Researcher: The target is an SRPBCC domain-containing protein from Alphaproteobacteria.

Target sequence: MMTELRRRAEAKQMIPNAAVEASRSIIIGVSVDVVWRLLTDVSKWPRWYGYLKGARLDGKFASGTALTYGGFFKHRLRIAIIEPGKLVMLYGTMAGYTGITRWDIRNLAKGKTEVTFNESSDGPLIGFLYGNASLGRHLEWWLLAVKVEAERLAR

Starting minibinder: MTEKAKEVLKEVAAMLWDGHSAKEVLDYIKEGIKQLDENDEFDRKAIALLRRIYDEVDAIGDPTEDNEEVEAILLGFLKEKAALLKEYMKANQ

Co-folded model of the target and the binder:
């Protein structure tokens, strides 16, 4: 299952028929470069989004590197594929569920950037823990935090 | 059961799953309990459940690594919450 999960993420695929899935987007009034630097400097995430406590990488922001965050309950992801300034795929397994996270970054006109976070999670209990709406709200909070900080940095 | 009790139980589950710190969860539970109705039978049961999860989270804090006890605590809370809500629904048929 982990080998298959990794293979899907490396192929830029989500989990088919996932028990929980959501996609959310936000438009940020700064360049792709600002957004990309903010998203990839994981050790600084807690500075602008406090719910990502302990965020760290076990290496450089590169394929194969593990990313960990959380306080009481730890989330672990591994970077599968990076297309600089465009796409990141991550995957992970924890607490009896599996998940794939996809970040899409798209350049818009006039120095604006659209960021889309997509997540698909599967497992025997995940639907009872969490629903599509709850996941969507989590993604929205994360995207809003990125927007606020990216725009602050560009001022 | 008051709507506030349902809200507090739901939010505690979400905060535990979302990776909030132990302190954030404990603070939310403490304030949430104050807003529940001790004259309501099911709110009293919710308070008892919230106090139990409070003690479990407080005892562990924020571990530096994965912790099987953390996962068990989360799953146990979800089971107890589901059982309480099921009991409430049966009592109000």
């Amino acid at each position: 299952m982990m080998t298959e999960l990794r293979r899907r993420a490396e192929a830029k695929q989500m989990i088919p028929n996932a028990a929980v899935e959501a996609s959310r987007s936000i438009i940020i009034g700064v360049s792709v470069d600002v957004v990309w630097r903010l998203l990839t400097d994981v050790s600084k995430w807690p500075r602008w989004y406090g719910y990502l406590k302990g965020a760290r990488l076990d290496g450089k922001f590169a394929s194969g590197t593990a990313l960990t965050y959380g306080g009481f309950f730890k989330h672990r992801l591994r970077i599968a594929i990076i297309e600089p300034g465009k796409l990141v795929m991550l995957y992970g397994t924890m607490a009896g569920y599996t998940g794939i996270t996809r970040w899409d970054i798209r350049n818009l006109a006039k120095g604006k950037t659209e960021v889309t976070f997509n997540e698909s999670s599967d497992g025997p209990l995940i639907g009872f823990l969490y629903g599509n709406a709850s996941l969507g709200r989590h993604l929205e909070w994360w995207l809003l935090a990125v927007k606020v900080e990216a725009e602050r940095l560009a001022r | 059961m008051t709507e506030k009790a349902k809200e507090v139980l739901k939010e505690v589950a979400a905060m535990l799953w979302d990776g909030h710190s132990a302190k954030e969860v404990l603070d939310y539970i403490k304030e949430g309990i104050k807003q529940l109705d001790e004259n309501d039978e099911f709110d009293r049961k919710a308070i008892a459940l919230l106090r139990r999860i409070y003690d479990e989270v407080d005892a562990i804090g924020d571990p530096t690594e994965d912790n099987e006890e953390v996962e068990a605590i989360l799953l146990g809370f979800l089971k107890e919450k589901a059982a309480l809500l099921k009991e409430y629904m049966k009592a109000n048929q």

Everything said here about structures and binding comes from computed predictions, not measurements.

The first trial makes two substitutions in the binder, N39D in a loop and M89E in helix 4. Neither original residue has a steady target contact. What happens?

Modeller: The modelled interaction gets stronger. Neither new residue has a steady contact either, though binder Asp18 now rests against target Tyr130. The added negative charge may act indirectly, but the contacts don't settle the cause. Both substitutions carry forward into the incumbent, the best design so far.

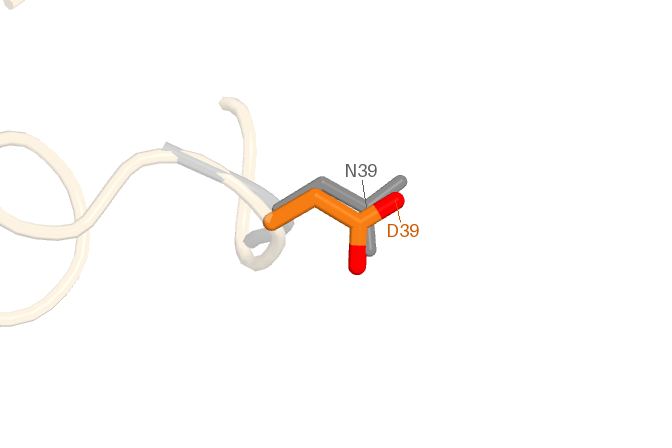
N39D, with the old binder laid onto the new pose and no target residue near enough to draw; close-ups show old side chains gray, new ones orange and target residues blue. Here and below, any dashes link polar atoms that lie close in one sampled model; the description keeps to bonds found in a majority of the models.

Researcher: Trial 2 pairs H20Q with E71T. The binder's loop residue His20 touches target Tyr51 and shares a backbone hydrogen bond with Phe72. Glu71, in helix 4, touches target Ala95.

Modeller: The predicted loss is large, with no reliable placement of the binder. Losing the ring beside target Tyr51 could matter, as could the shorter, uncharged threonine. The incumbent stays.

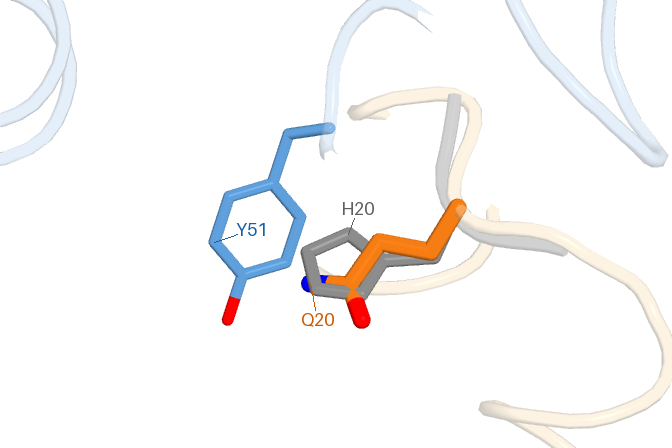
H20Q beside target Tyr51.

Researcher: Trial 3 combines E7Q and K81M. Glu7, in helix 1, has no steady contact, while Lys81, in helix 4, lies against target Leu129.

Modeller: This brings a large predicted gain and becomes the incumbent. Gln7 stays clear of the target, and Met81 keeps the Leu129 contact, now joined by binder Lys10 and Ala13. Binder Leu16 reaches target Phe73, while Gly19 and His20 give up backbone hydrogen bonds to target Gly71 and Phe72. An uncharged, hydrophobic side chain probably suits Leu129 better than lysine, though E7Q may contribute.

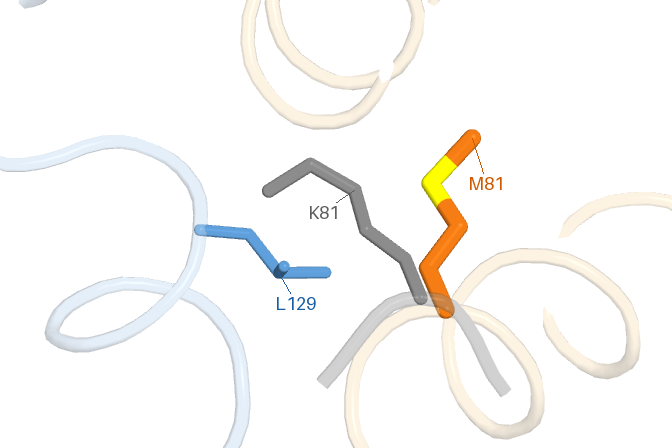
K81M beside target Leu129.

Researcher: Trial 4 is A22V with L74I. Ala22, in helix 2, grazes target Phe72, and Leu74, in helix 4, nestles against Phe72 and Phe73.

Modeller: The calculation strongly disfavors it. Val22 meets target Phe72 and Ile74 touches both rings, but binder Leu16 loses Phe73, and Lys10 and Trp17 lose Leu129. Both replacements branch near the backbone, which may disturb the fit of the helices.

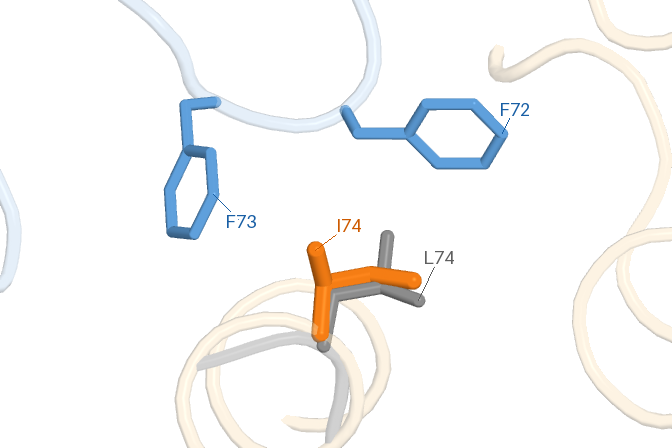
L74I beside target Phe72 and Phe73.

Researcher: What about E71F and E89Y in trial 5? In the incumbent, Glu71 touches target Phe73, hydrogen-bonds to the Lys74 backbone and forms a salt bridge with Arg76. Glu89 rests on target Phe128.

Modeller: The predicted effect is strongly negative, and the binder's position becomes uncertain. Phenylalanine can supply neither the hydrogen bond nor the salt bridge, a plausible cause, although E89Y is not tested alone.

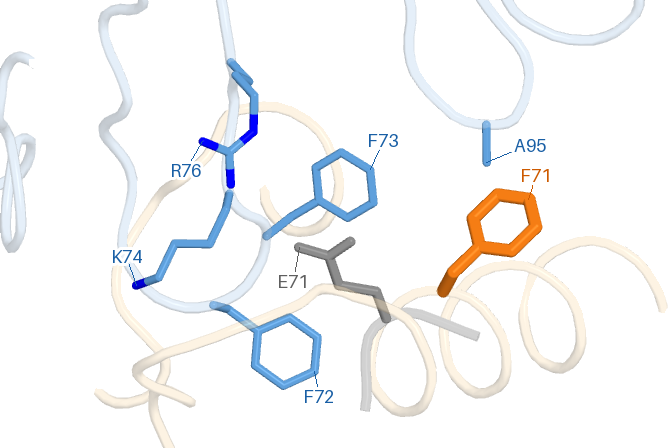
E71F beside target Phe72, Phe73, Lys74, Arg76 and Ala95.

Researcher: Trial 6 makes K79Y and M81L in helix 4, where Lys79 touches target Leu125 and Met81 touches Leu129.

Modeller: The modelled interaction is essentially unchanged, so the incumbent remains. Tyr79 still meets target Leu125. Leu81 only brushes Leu129, but binder Ala82 now reaches it. This hydrophobic patch seems to accept more than one arrangement.

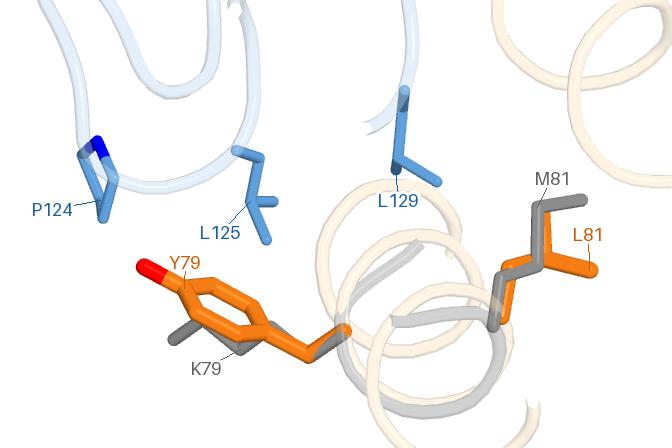
K79Y and M81L beside target Pro124, Leu125 and Leu129.

Researcher: Trial 7 changes helix 2 with E24V and V25F. Glu24 hydrogen-bonds to target Tyr51, and Val25 lightly contacts Phe72.

Modeller: The modelled interaction gets weaker. Val24 has no steady contact, and Phe25 settles against target Phe72 while binder Ile60 loses it. The new ring may simply displace an existing partner. The Tyr51 hydrogen bond also disappears in trial 6 without a net cost, so its loss is a doubtful explanation.

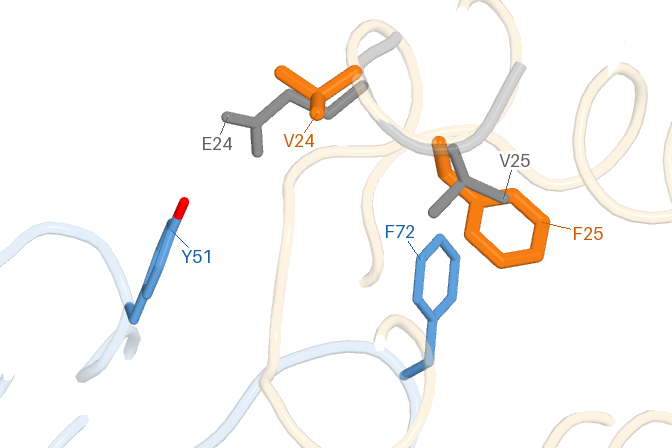
V25F and E24V beside target Tyr51 and Phe72.

Researcher: Trial 8 has D18E and G19L. Asp18, ending helix 1, hydrogen-bonds to target Tyr130 and lies against it and His138. Gly19, in the following loop, makes a backbone hydrogen bond to target Lys53.

Modeller: It is a predicted loss. Glu18 preserves the aspartate's contacts. Leu19 reaches target Tyr49, Tyr51, Leu52, Gly70, His138 and Trp142, but the Lys53 bond goes, and binder His20 leaves Tyr51. The turn may need glycine's backbone freedom more than extra hydrophobic contact.

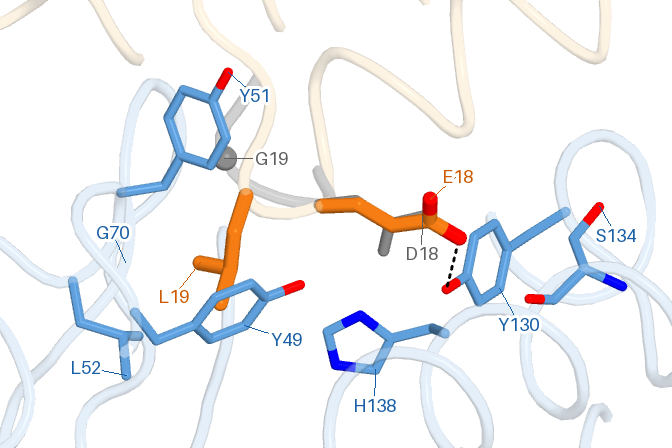
G19L and D18E among target Tyr49, Tyr51, Leu52, Gly70, Tyr130, Ser134 and His138.

Researcher: Trial 9 joins E71L and L74F. The binder's Glu71 bonds to target Lys74 and Arg76, and its Leu74 sits against Phe72 and Phe73.

Modeller: The pair is heavily disfavored by the calculation, which finds no dependable binding arrangement. Leucine removes the polar links at position 71, and a ring at 74 may crowd the target's phenylalanines.

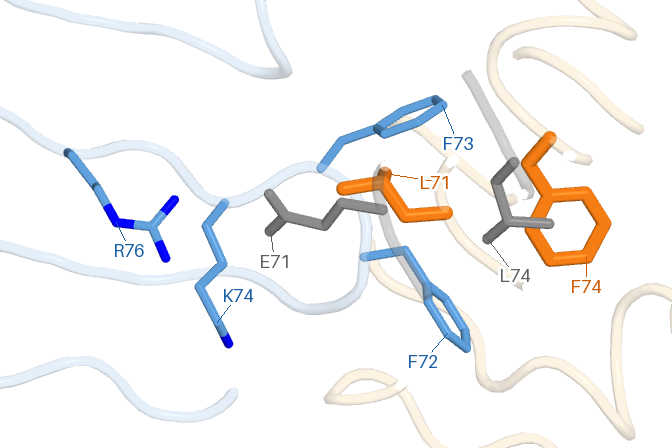
E71L and L74F beside target Phe72, Phe73, Lys74 and Arg76.

Researcher: Trial 10 tests E38P in a loop and A59E in helix 3. Neither original residue steadily touches the target.

Modeller: The predicted effect is neutral, and neither is kept. Both new residues stay off the interface, which probably explains the tolerance. Binder Leu75 gains target Gly96, while Trp17 loses Met94.

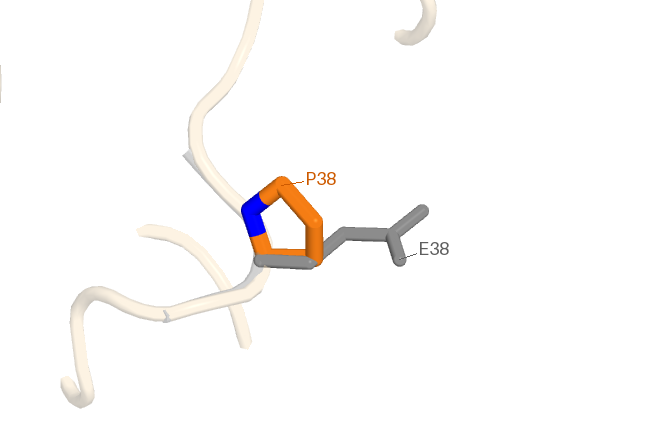
E38P, with no target residue near enough to draw.

Researcher: Trial 11 combines K10W and D66Y. Lys10, in helix 1, touches target Leu129, and the loop residue Asp66 skims target Arg56, Lys74 and Arg76.

Modeller: The modelled interaction gets much weaker. Trp10 contacts target Leu129 and Tyr130 and hydrogen-bonds to the Phe128 backbone, and Tyr66 meets Lys74. However, binder Trp17 loses target Leu125 and Ile126. The added bulk may unseat that tryptophan, and D66Y also removes an acid near basic target residues.

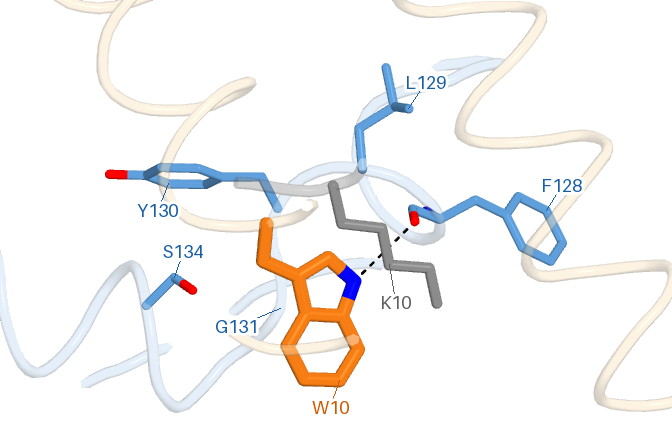
K10W beside target Phe128, Leu129, Tyr130, Gly131 and Ser134.

Researcher: Trial 12 is D18S with L85A. Asp18 engages target Tyr130 and His138, and Leu85, in helix 4, leans on Phe128.

Modeller: Here the predicted effect is negative. Ser18 loses both partners and only grazes target Tyr51, while Ala85 still touches Phe128. Serine is probably too short for the Tyr130 hydrogen bond, and alanine offers less hydrophobic surface.

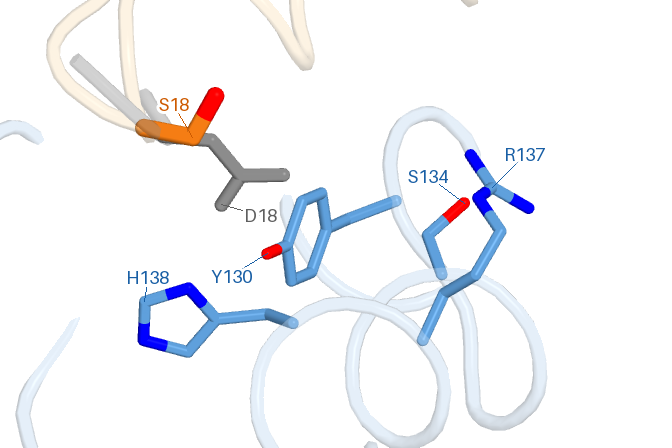
D18S near target Tyr130, Ser134, Arg137 and His138.

Researcher: Trial 13 pairs I60R with E71D. Ile60, in helix 3, contacts target Phe72, and Glu71 links to target Lys74 and Arg76.

Modeller: The calculation disfavors it. Arg60 still touches target Phe72, but Asp71 only brushes Phe72, Phe73 and Arg76, with neither hydrogen bond nor salt bridge. Reach seems to matter as well as charge, though arginine beside an aromatic patch may share the blame.

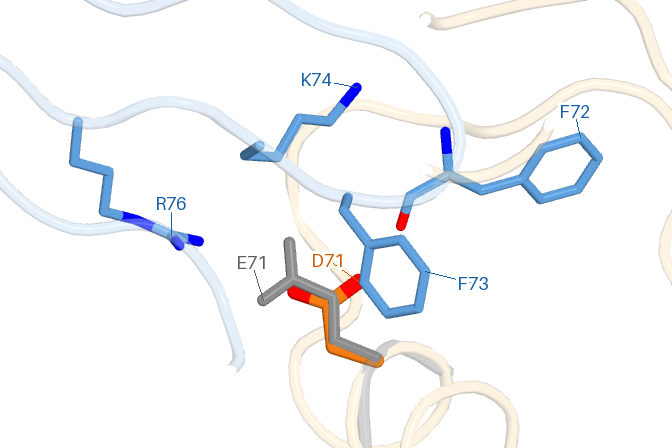
E71D beside target Phe72, Phe73, Lys74 and Arg76.

Researcher: Trial 14 puts E71F together with L85D. Glu71 holds the salt bridge to target Arg76, and Leu85 covers Phe128.

Modeller: A large predicted loss follows, without a trustworthy pose. The change removes the acid beside target Arg76 and introduces one beside hydrophobic Phe128. Either mismatch could be responsible.

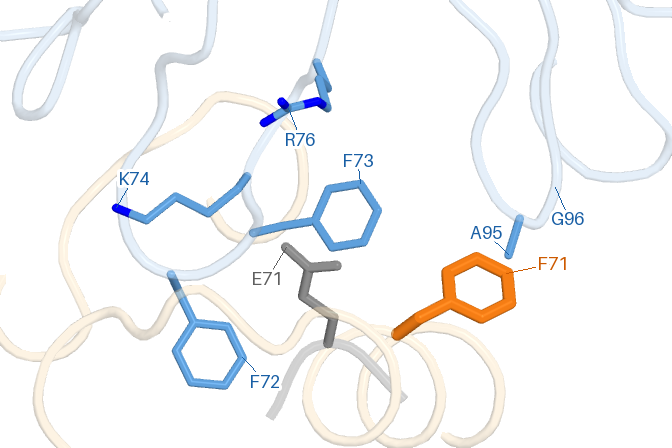
E71F beside target Phe72, Phe73, Lys74, Arg76, Ala95 and Gly96.

Researcher: Trial 15 makes P63L and L85Q. The loop residue Pro63 rests against target Gly71 and Phe72, and Leu85 against Phe128.

Modeller: The predicted effect is severely negative, and no convincing complex emerges. Proline may hold the binder's loop in shape, while polar glutamine is probably a poorer partner for target Phe128.

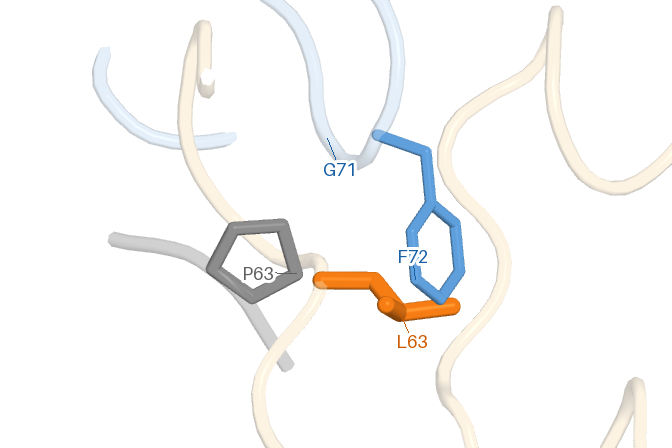
P63L beside target Gly71 and Phe72, with the variant laid onto the earlier design's pose.

Researcher: Trial 16 has G19I and A82I. Gly19's backbone bonds to target Lys53, and Ala82, in helix 4, touches Phe128.

Modeller: The modelled interaction weakens sharply. Ile19 meets target Tyr51 and Leu52 but loses the Lys53 bond, and Ile82 spans Leu125, Phe128 and Leu129. Meanwhile binder Trp17, His20 and Ile60 lose target Leu125, Tyr51 and Phe72, respectively. Bulk at these tight positions may push established contacts apart.

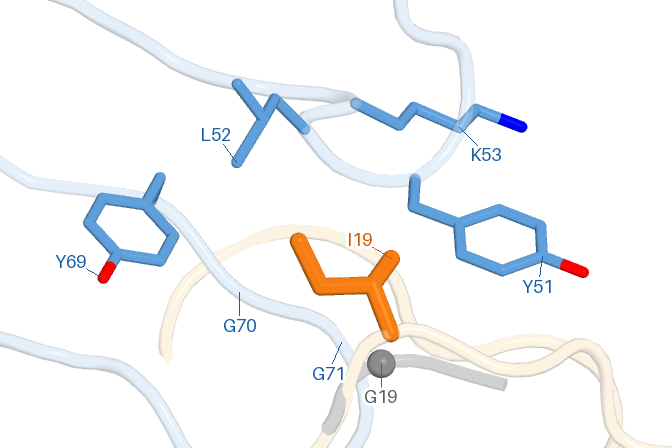
G19I beside target Tyr51, Leu52, Lys53, Tyr69, Gly70 and Gly71.

Researcher: Trial 17 combines E71S and L78D in helix 4. Both original residues touch target Phe73, and Glu71 also bonds to target Lys74 and Arg76.

Modeller: The predicted loss is large, and the binder cannot be placed with confidence. Serine cannot form the salt bridge, and aspartate puts a charge where leucine met an aromatic ring. Both may contribute.

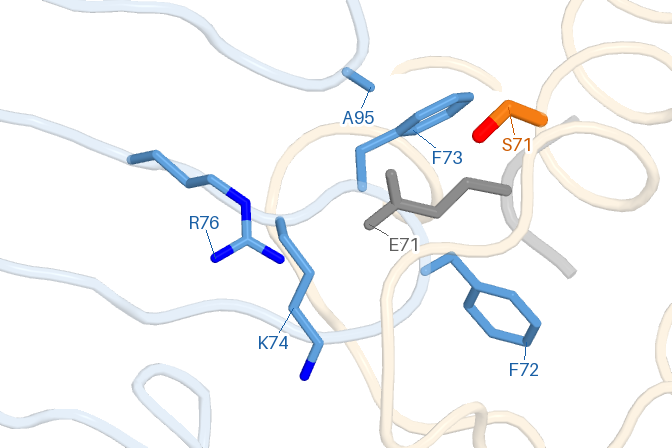
E71S beside target Phe72, Phe73, Lys74, Arg76 and Ala95.

Researcher: Which design is best overall?

Modeller: The incumbent from trial 3, carrying E7Q, N39D, K81M and M89E. Its interface is confidently modelled, and its predicted gain over the start is large.

Final sequence: MTEKAKQVLKEVAAMLWDGHSAKEVLDYIKEGIKQLDEDDEFDRKAIALLRRIYDEVDAIGDPTEDNEEVEAILLGFLKEMAALLKEYEKANQ

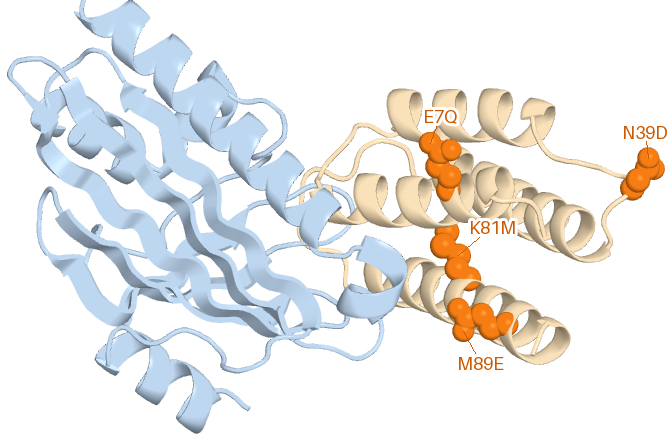
The whole final complex, with the target pale blue, the binder pale orange and side chains that differ from the start as orange spheres.

Researcher: What does this target want from a binder?

Modeller: The predictions favor hydrophobic cover for two patches. Target Phe72 and Phe73 are enclosed by binder Leu16, Val57, Ile60, Pro63, Leu74 and Leu78. The target helix bearing Leu125, Phe128 and Leu129 suits methionine or leucine at binder position 81, a small residue at 82 and leucine at 85. Binder Trp17 bridges both patches, though no trial replaces it.

Around them, the predictions favor an acid at binder position 18 for target Tyr130, glycine at 19 for the bond to Lys53, and glutamate at 71, long enough to reach Arg76 and the Lys74 backbone. Every variant lacking that glutamate is disfavored.

They argue against extra bulk at binder positions 10, 19 and 82, reshaping Leu74, and polar replacements for Leu78 or Leu85. Since all substitutions come in pairs, each preference is an inference, but new contacts repeatedly fail to bring a predicted gain when existing ones are displaced.